Minibinder variants against shikimate kinase from Thermoanaerobacteraceae

Target sequence: MKNIVLTGFMATGKTTVGKKVATNMSFGFIDTDKMIEKMANMTVSDIFEKYGEDYFRRLEKAAVIKAARLKNFVIATGGGVVLNPSNIVQLRKNGVVICFVARPEIILRNIGKNKDRPLLMVDNPEEKIRQLLKEREPFYRFADYTIDVSDMTIDEVAEEVIKAYIRLKKG

Starting binder sequence: MSPEEKVVRVFQAFADALATKPEVAGNLDAQEEFLEATLWMAEKYGEREGGKFSPKVFRMHRAIVARVKRLLREVRRAKQ

Co-folded model of the target and the binder:
């Protein structure tokens, strides 16, 4: 069966919902950021600090290639995966791409005090979050289906993902 | 902004990203792959949804396809 690929900005619940969907579908689960951390034997934050964003994006491309070969998986992707269209093409070969969107205040609330997000290690993280959302929003529009998760529970989002996947997997 | 214009602007954003910082894609083979993926997505979108394009969106789509093709030729030339 085709994979279920979750895209969208950080803190939209891709990992938490993705694990729930994987359990409900008897699918495997993988997170591209965790794949990268395993490949580099360090955190995403440390990779950015020591080697920079360009190096991280190269590891990310490698992680996507490996994930795209899987079958019957839920693949949660980092928020920057959509910035390289090769990643999108790879993941769509055997996957249905479902994008999570949320209102900025929901994302800001969910991010909170999390220091594991290197792109937010700046003087004004709220301003950076809003800037990144604006910059990345056009890249998220190219998905098979989009779910606004702002006012939904994890269970409701997971049910919507499964419904969308069942409808779309035959295309 | 129409839904069609929003999607066409994604293709513009991909082209802009590579034109301004091509090394983000990696080596020349990876840059070619990036542009081939962008072109494929843009052409498939035009095939599927072109009937819905306004005159403005039609022109934008034509322009971005042409631009991606130019960038792809430049990368291929650099590989020779």
């Amino acid at each position: 069966m085709k994979n279920i690929v979750l895209t969208g900005f950080m803190a939209t619940g891709k990992t938490t919902v993705g694990k729930k969907v994987a359990t409900n579908m008897s699918f495997g689960f993988i997170d591209t950021d965790k794949m990268i951390e395993k490949m580099a034997n360090m955190t995403v934050s440390d990779i950015f600090e020591k080697y920079g964003e360009d190096y991280f994006r190269r590891l990310e491309k490698a992680a996507v290639i490996k994930a795209a070969r899987l079958k019957n998986f839920v693949i949660a992707t980092g928020g920057g995966v959509v910035l390289n269209p090769s990643n999108i093409v790879q993941l769509r070969k055997n996957g249905v791409v479902i994008c999570f969107v949320a209102r900025p205040e929901i994302i800001l609330r969910n991010i909170g005090k999390n220091k594991d997000r290197p792109l937010l290690m700046v003087d004004n993280p709220e301003e950076k979050i809003r800037q990144l959302l604006k910059e990345r929003e056009p890249f998220y529009r190219f998905a098979d289906y989009t779910i606004d998760v702002s006012d939904m529970t994890i269970d409701e989002v997971a049910e919507e993902v499964i419904k969308a996947y069942i409808r779309l997997k035959k295309g | 902004m129409s839904p069609e214009e929003k999607v066409v602007r994604v293709f513009q954003a991909f082209a802009d990203a590579l034109a301004t910082k091509p090394e983000v894609a990696g080596n020349l083979d990876a840059q070619e792959e990036f542009l081939e993926a962008t072109l494929w997505m843009a052409e498939k979108y035009g095939e599927r949804e072109g009937g819905k394009f306004s005159p403005k969106v039609f022109r934008m789509h034509r322009a971005i396809v042409a631009r991606v093709k130019r960038l792809l030729r430049e990368v291929r030339r650099a590989k020779q």

All structures and binding outcomes here were predicted, and none was measured.

Trial 1 made Phe14→Met/Thr38→Tyr in the starting binder. Phe14, on helix 1, lay against target Pro85 and Phe139, while Thr38, on helix 2, only grazed Pro85. The result was predicted to be a far looser binder than the parent sequence. It could not be placed reliably on the target. Losing the aromatic ring, crowding Pro85 with tyrosine, or both may have been responsible.

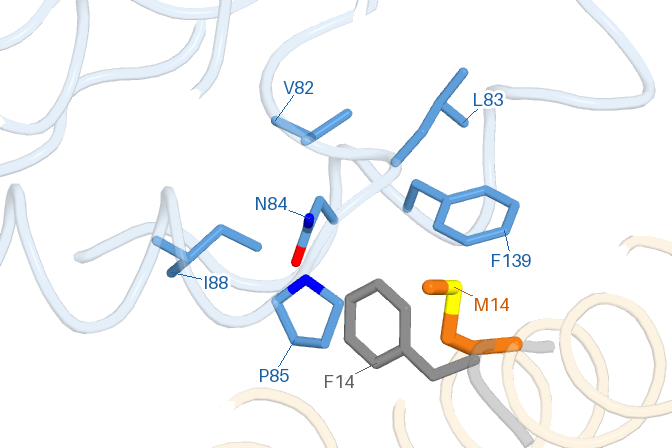
Phe14→Met overlaid on the parent's pose near target Pro85 and Phe139, with the old side chain gray, the new one orange and target residues blue. Dashes in these pictures mark polar contacts in a single prediction; the text follows the consensus of the predictions, so the two can differ.

Trial 2 made Phe14→Trp/Phe34→His. Phe14 touched target Pro85 and Phe139, and Phe34, on helix 2, touched Asn84 and Pro85. The variant was predicted to bind better and became the parent sequence. Trp14 kept the old contacts, reached target Ile88 and hydrogen-bonded to the Leu83 backbone, while His34 retained only Pro85. The larger indole and its NH donor plausibly helped, though this trial did not separate the mutations.

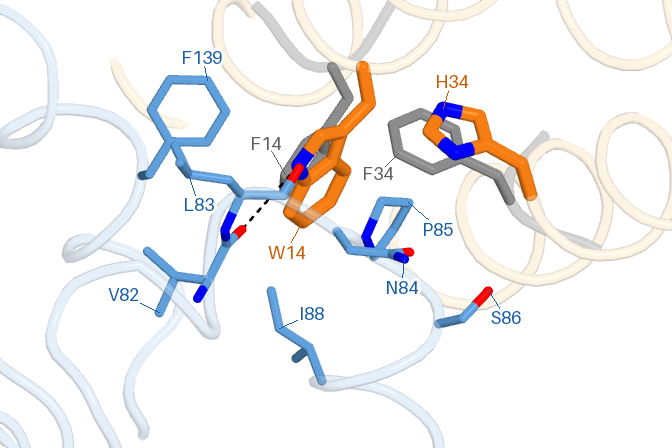
Phe14→Trp/Phe34→His with target Leu83, Asn84, Pro85, Ile88 and Phe139.

Trial 3 made Trp14→Val, replacing the ring that met target Leu83, Pro85, Ile88 and Phe139. Here the mutation sharply lowered predicted binding, and no dependable binding mode emerged. Valine was probably too short to span this patch, and its side chain cannot donate a hydrogen bond.

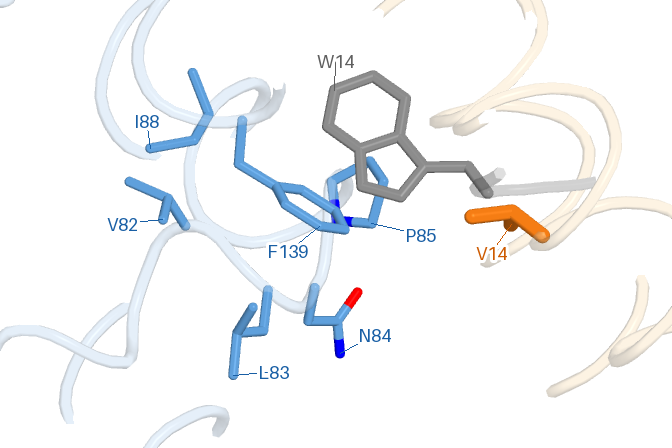
Trp14→Val with target Leu83, Pro85, Ile88 and Phe139.

Trial 4 made Glu33→Trp on helix 2, where the glutamate formed a salt bridge with target Lys61 and touched Ser86. With this mutation, the binder ranked far below the parent sequence in predicted binding. Its position on the target was uncertain. The likely cost was trading a charge pair for a bulky ring at a polar site.

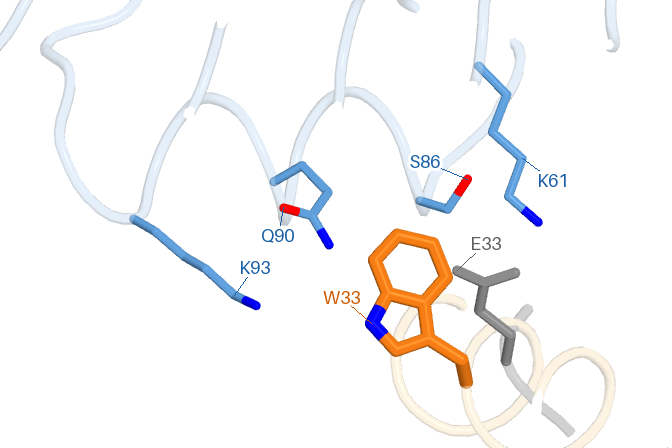
Glu33→Trp with target Lys61 and Ser86.

Trial 5 made His34→Arg/Met41→Thr on helix 2. His34 rested on target Pro85, and Met41 on Ile88, Val89, Arg92 and Phe142. The pair severely undermined the modelled interaction, leaving no trustworthy complex. Small, polar threonine may have underfilled a largely hydrophobic site, or arginine may have fitted poorly beside Pro85.

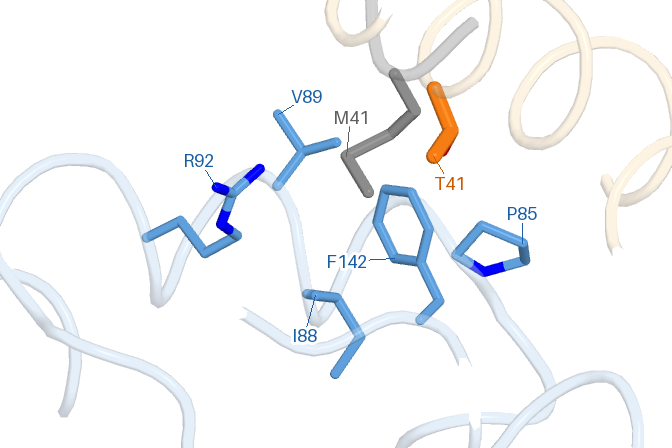
Met41→Thr with target Ile88, Val89, Arg92 and Phe142.

Trial 6 made Met41→Leu alone, at the same contact with target Ile88, Val89, Arg92 and Phe142. The bottom line was greatly improved predicted binding, and the variant became the parent sequence. Leu41 touched Pro85 in place of Arg92 and kept the rest. Binder Trp40 picked up target Arg92, binder Arg48 hydrogen-bonded to the Arg141 backbone, and binder Lys6 no longer sat near the positive charge of Arg141. Leucine, branched and less flexible than methionine, probably seated the helices more snugly.

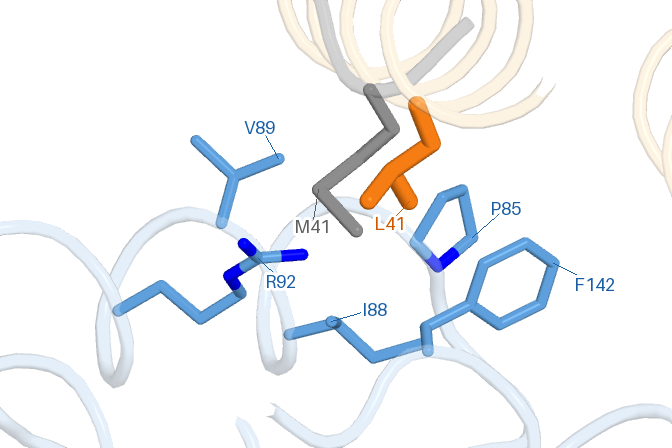
Met41→Leu with target Pro85, Ile88, Val89 and Phe142.

Trial 7 made Lys6→Arg/Leu41→Phe. Lys6, on helix 1, touched target Pro138, and Leu41 sat among Pro85, Ile88, Val89 and Phe142. The result was computed to be a much looser binder than the parent sequence. Arg6 lay close to target Arg141, and Phe41 added a contact with Arg92 while binder Trp40 lost its own. Charge repulsion, an oversized ring, or both could explain the drop.

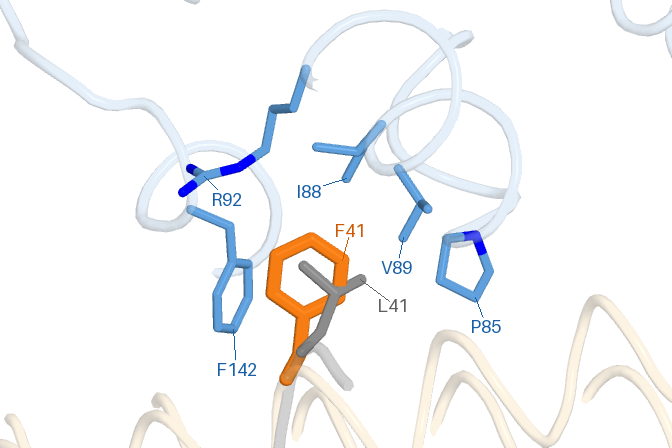
Leu41→Phe with target Pro85, Ile88, Val89, Arg92 and Phe142.

Trial 8 made Trp14→Phe. The tryptophan bonded to the target's Leu83 backbone and touched Pro85, Ile88, Phe139 and Phe142. The variant was predicted to bind worse. Phe14 still covered much of the patch but lost the hydrogen bond and Ile88. This single mutation showed that tryptophan itself contributed, probably through those interactions.

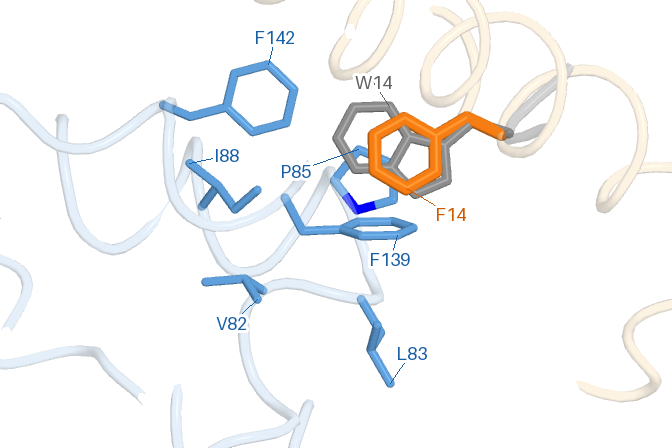
Trp14→Phe with target Leu83, Pro85, Ile88, Phe139 and Phe142.

Trial 9 made Val7→His on helix 1, where valine lay against target Arg141 and Phe142. Here the mutation greatly lowered expected binding. His7 kept only Arg141. Binder Leu41 also lost Phe142 and Arg48 lost its hydrogen bond, although binder Tyr45 now reached Phe142. The larger, more polar ring seemed to disrupt packing around that phenylalanine.

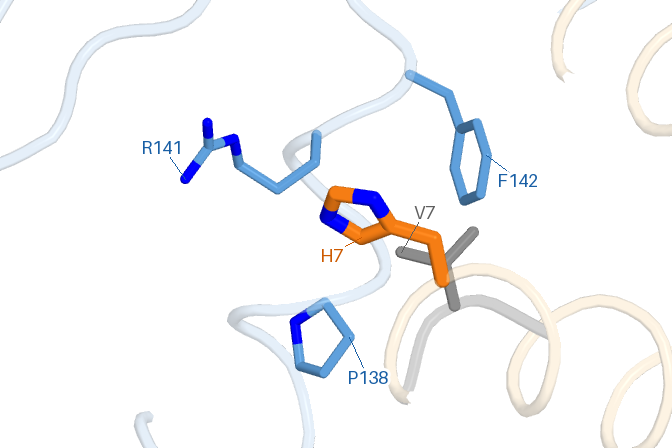
Val7→His with target Pro138, Arg141 and Phe142.

Trial 10 made Val8→Ala/Trp40→Phe. Val8, on helix 1, had no consistent target contact, while Trp40 leaned on target Arg92. With these mutations, the binder was predicted to rank below the parent sequence. Ala8 stayed off the interface, and Phe40 only brushed Val89 and Arg92. The smaller ring probably lacked reach, though Ala8 could have affected the binder's own fold.

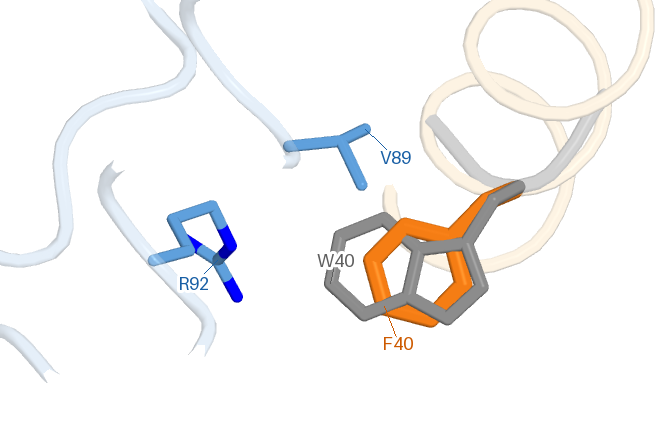
Trp40→Phe with target Val89 and Arg92.

Trial 11 made Ala37→Trp on helix 2, where the alanine methyl met target Pro85 and Val89. The mutation badly undermined the predicted interaction, and the binder found no convincing placement. The helix likely approached the target too closely here to admit an indole.

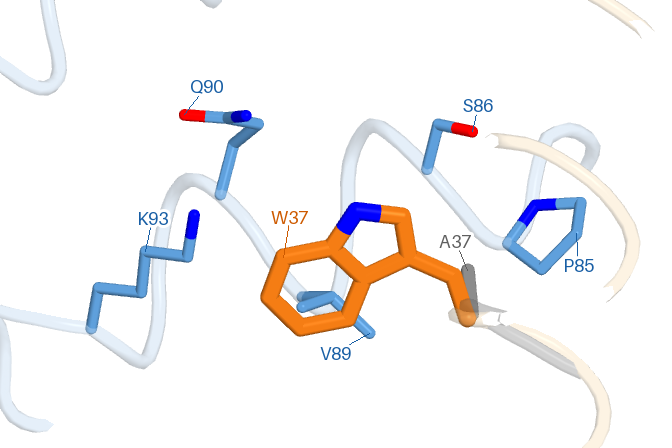
Ala37→Trp overlaid on the parent's pose near target Pro85, Ser86 and Val89.

Trial 12 made Val10→Phe on helix 1, where valine nestled against target Pro138, Phe139 and Phe142. The net result was far poorer predicted binding. With no reliable complex to inspect, crowding by the rigid ring was a plausible but unconfirmed cause.

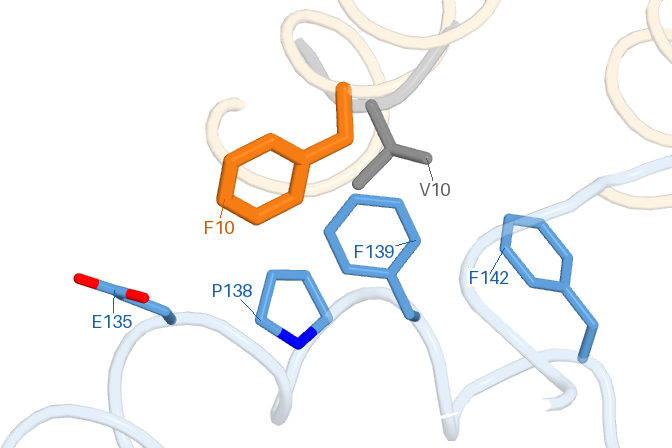
Val10→Phe overlaid on the parent's pose near target Pro138, Phe139 and Phe142.

Trial 13 made Val10→Leu/Thr38→Val. Val10 touched target Pro138, Phe139 and Phe142, and Thr38 skimmed Pro85. The resulting binder was predicted to be about as tight as the parent sequence, which was retained. Leu10 kept the same partners, and Val38 settled against Pro85. Both sites apparently tolerated modest aliphatic changes, though opposing effects could have cancelled.

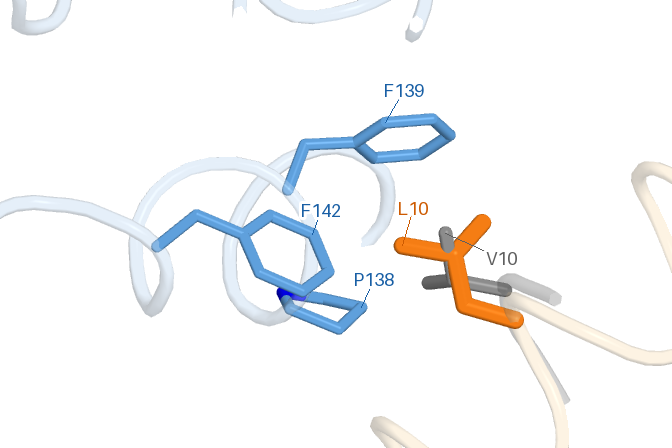
Val10→Leu with target Pro138, Phe139 and Phe142.

Trial 15 is not reached without trial 14's pairing being tested on the same parent sequence: Trp14→His/Glu33→Tyr. Trp14 bonded to target Leu83 and covered the neighbouring hydrophobic patch, while Glu33 paired with Lys61. The variant was expected to bind far worse and had no well-defined bound arrangement. Histidine offered less nonpolar surface and tyrosine no negative charge, and either could have mattered.

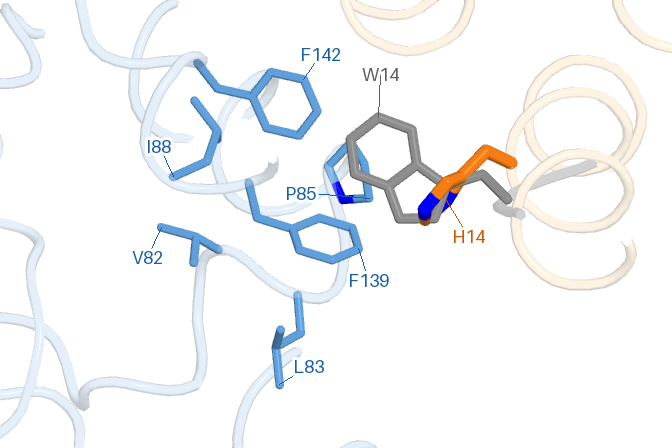
Trp14→His with target Leu83, Pro85, Ile88, Phe139 and Phe142.

Trial 15 made Phe11→Leu on helix 1, where the ring touched target Phe142. Here the mutation raised predicted binding and was kept. Leu11 still met Phe142, while binder Pro3, Val7 and Trp40 gained contacts with target Arg141, Pro138 and Val89, respectively. The smaller side chain may have let both helices settle closer.

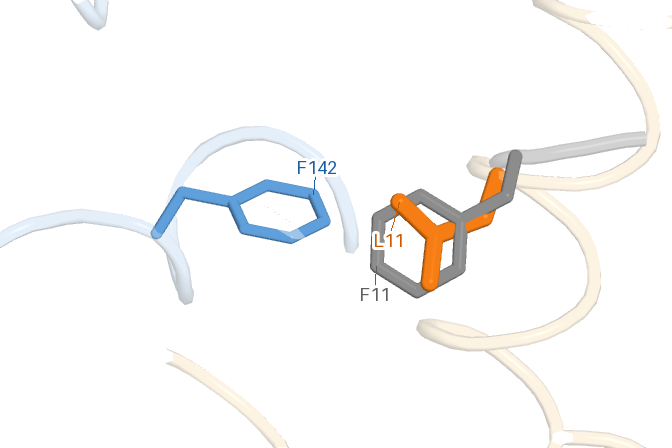
Phe11→Leu with target Phe142.

The best design overall carried Phe11→Leu/Phe14→Trp/Phe34→His/Met41→Leu. It was predicted to bind far better than the start, with a confidently modelled interface.

Final binder sequence: MSPEEKVVRVLQAWADALATKPEVAGNLDAQEEHLEATLWLAEKYGEREGGKFSPKVFRMHRAIVARVKRLLREVRRAKQ

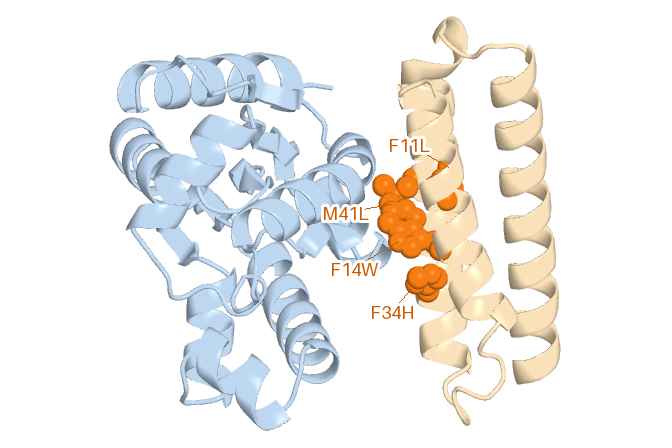
The final complex, with the target pale blue, the binder pale orange and side chains that differ from the start as orange spheres.

The predictions favored a binder that closely covered the target's hydrophobic surface at Pro85, Ile88, Val89, Pro138, Phe139 and Phe142. On the binder, that meant tryptophan at 14 for packing and a hydrogen bond to the target backbone, leucine at 11 and 41, valine at 7, valine or leucine at 10, and a small residue at 37. At the edges, they favored Glu33 opposite target Lys61, and probably Trp40 against Val89 and Arg92. They disfavored smaller residues at 14, histidine at 7 and bulky aromatics at 10, 33 or 37. Threonine or phenylalanine at 41 also looked best avoided, though each was tested only alongside another mutation.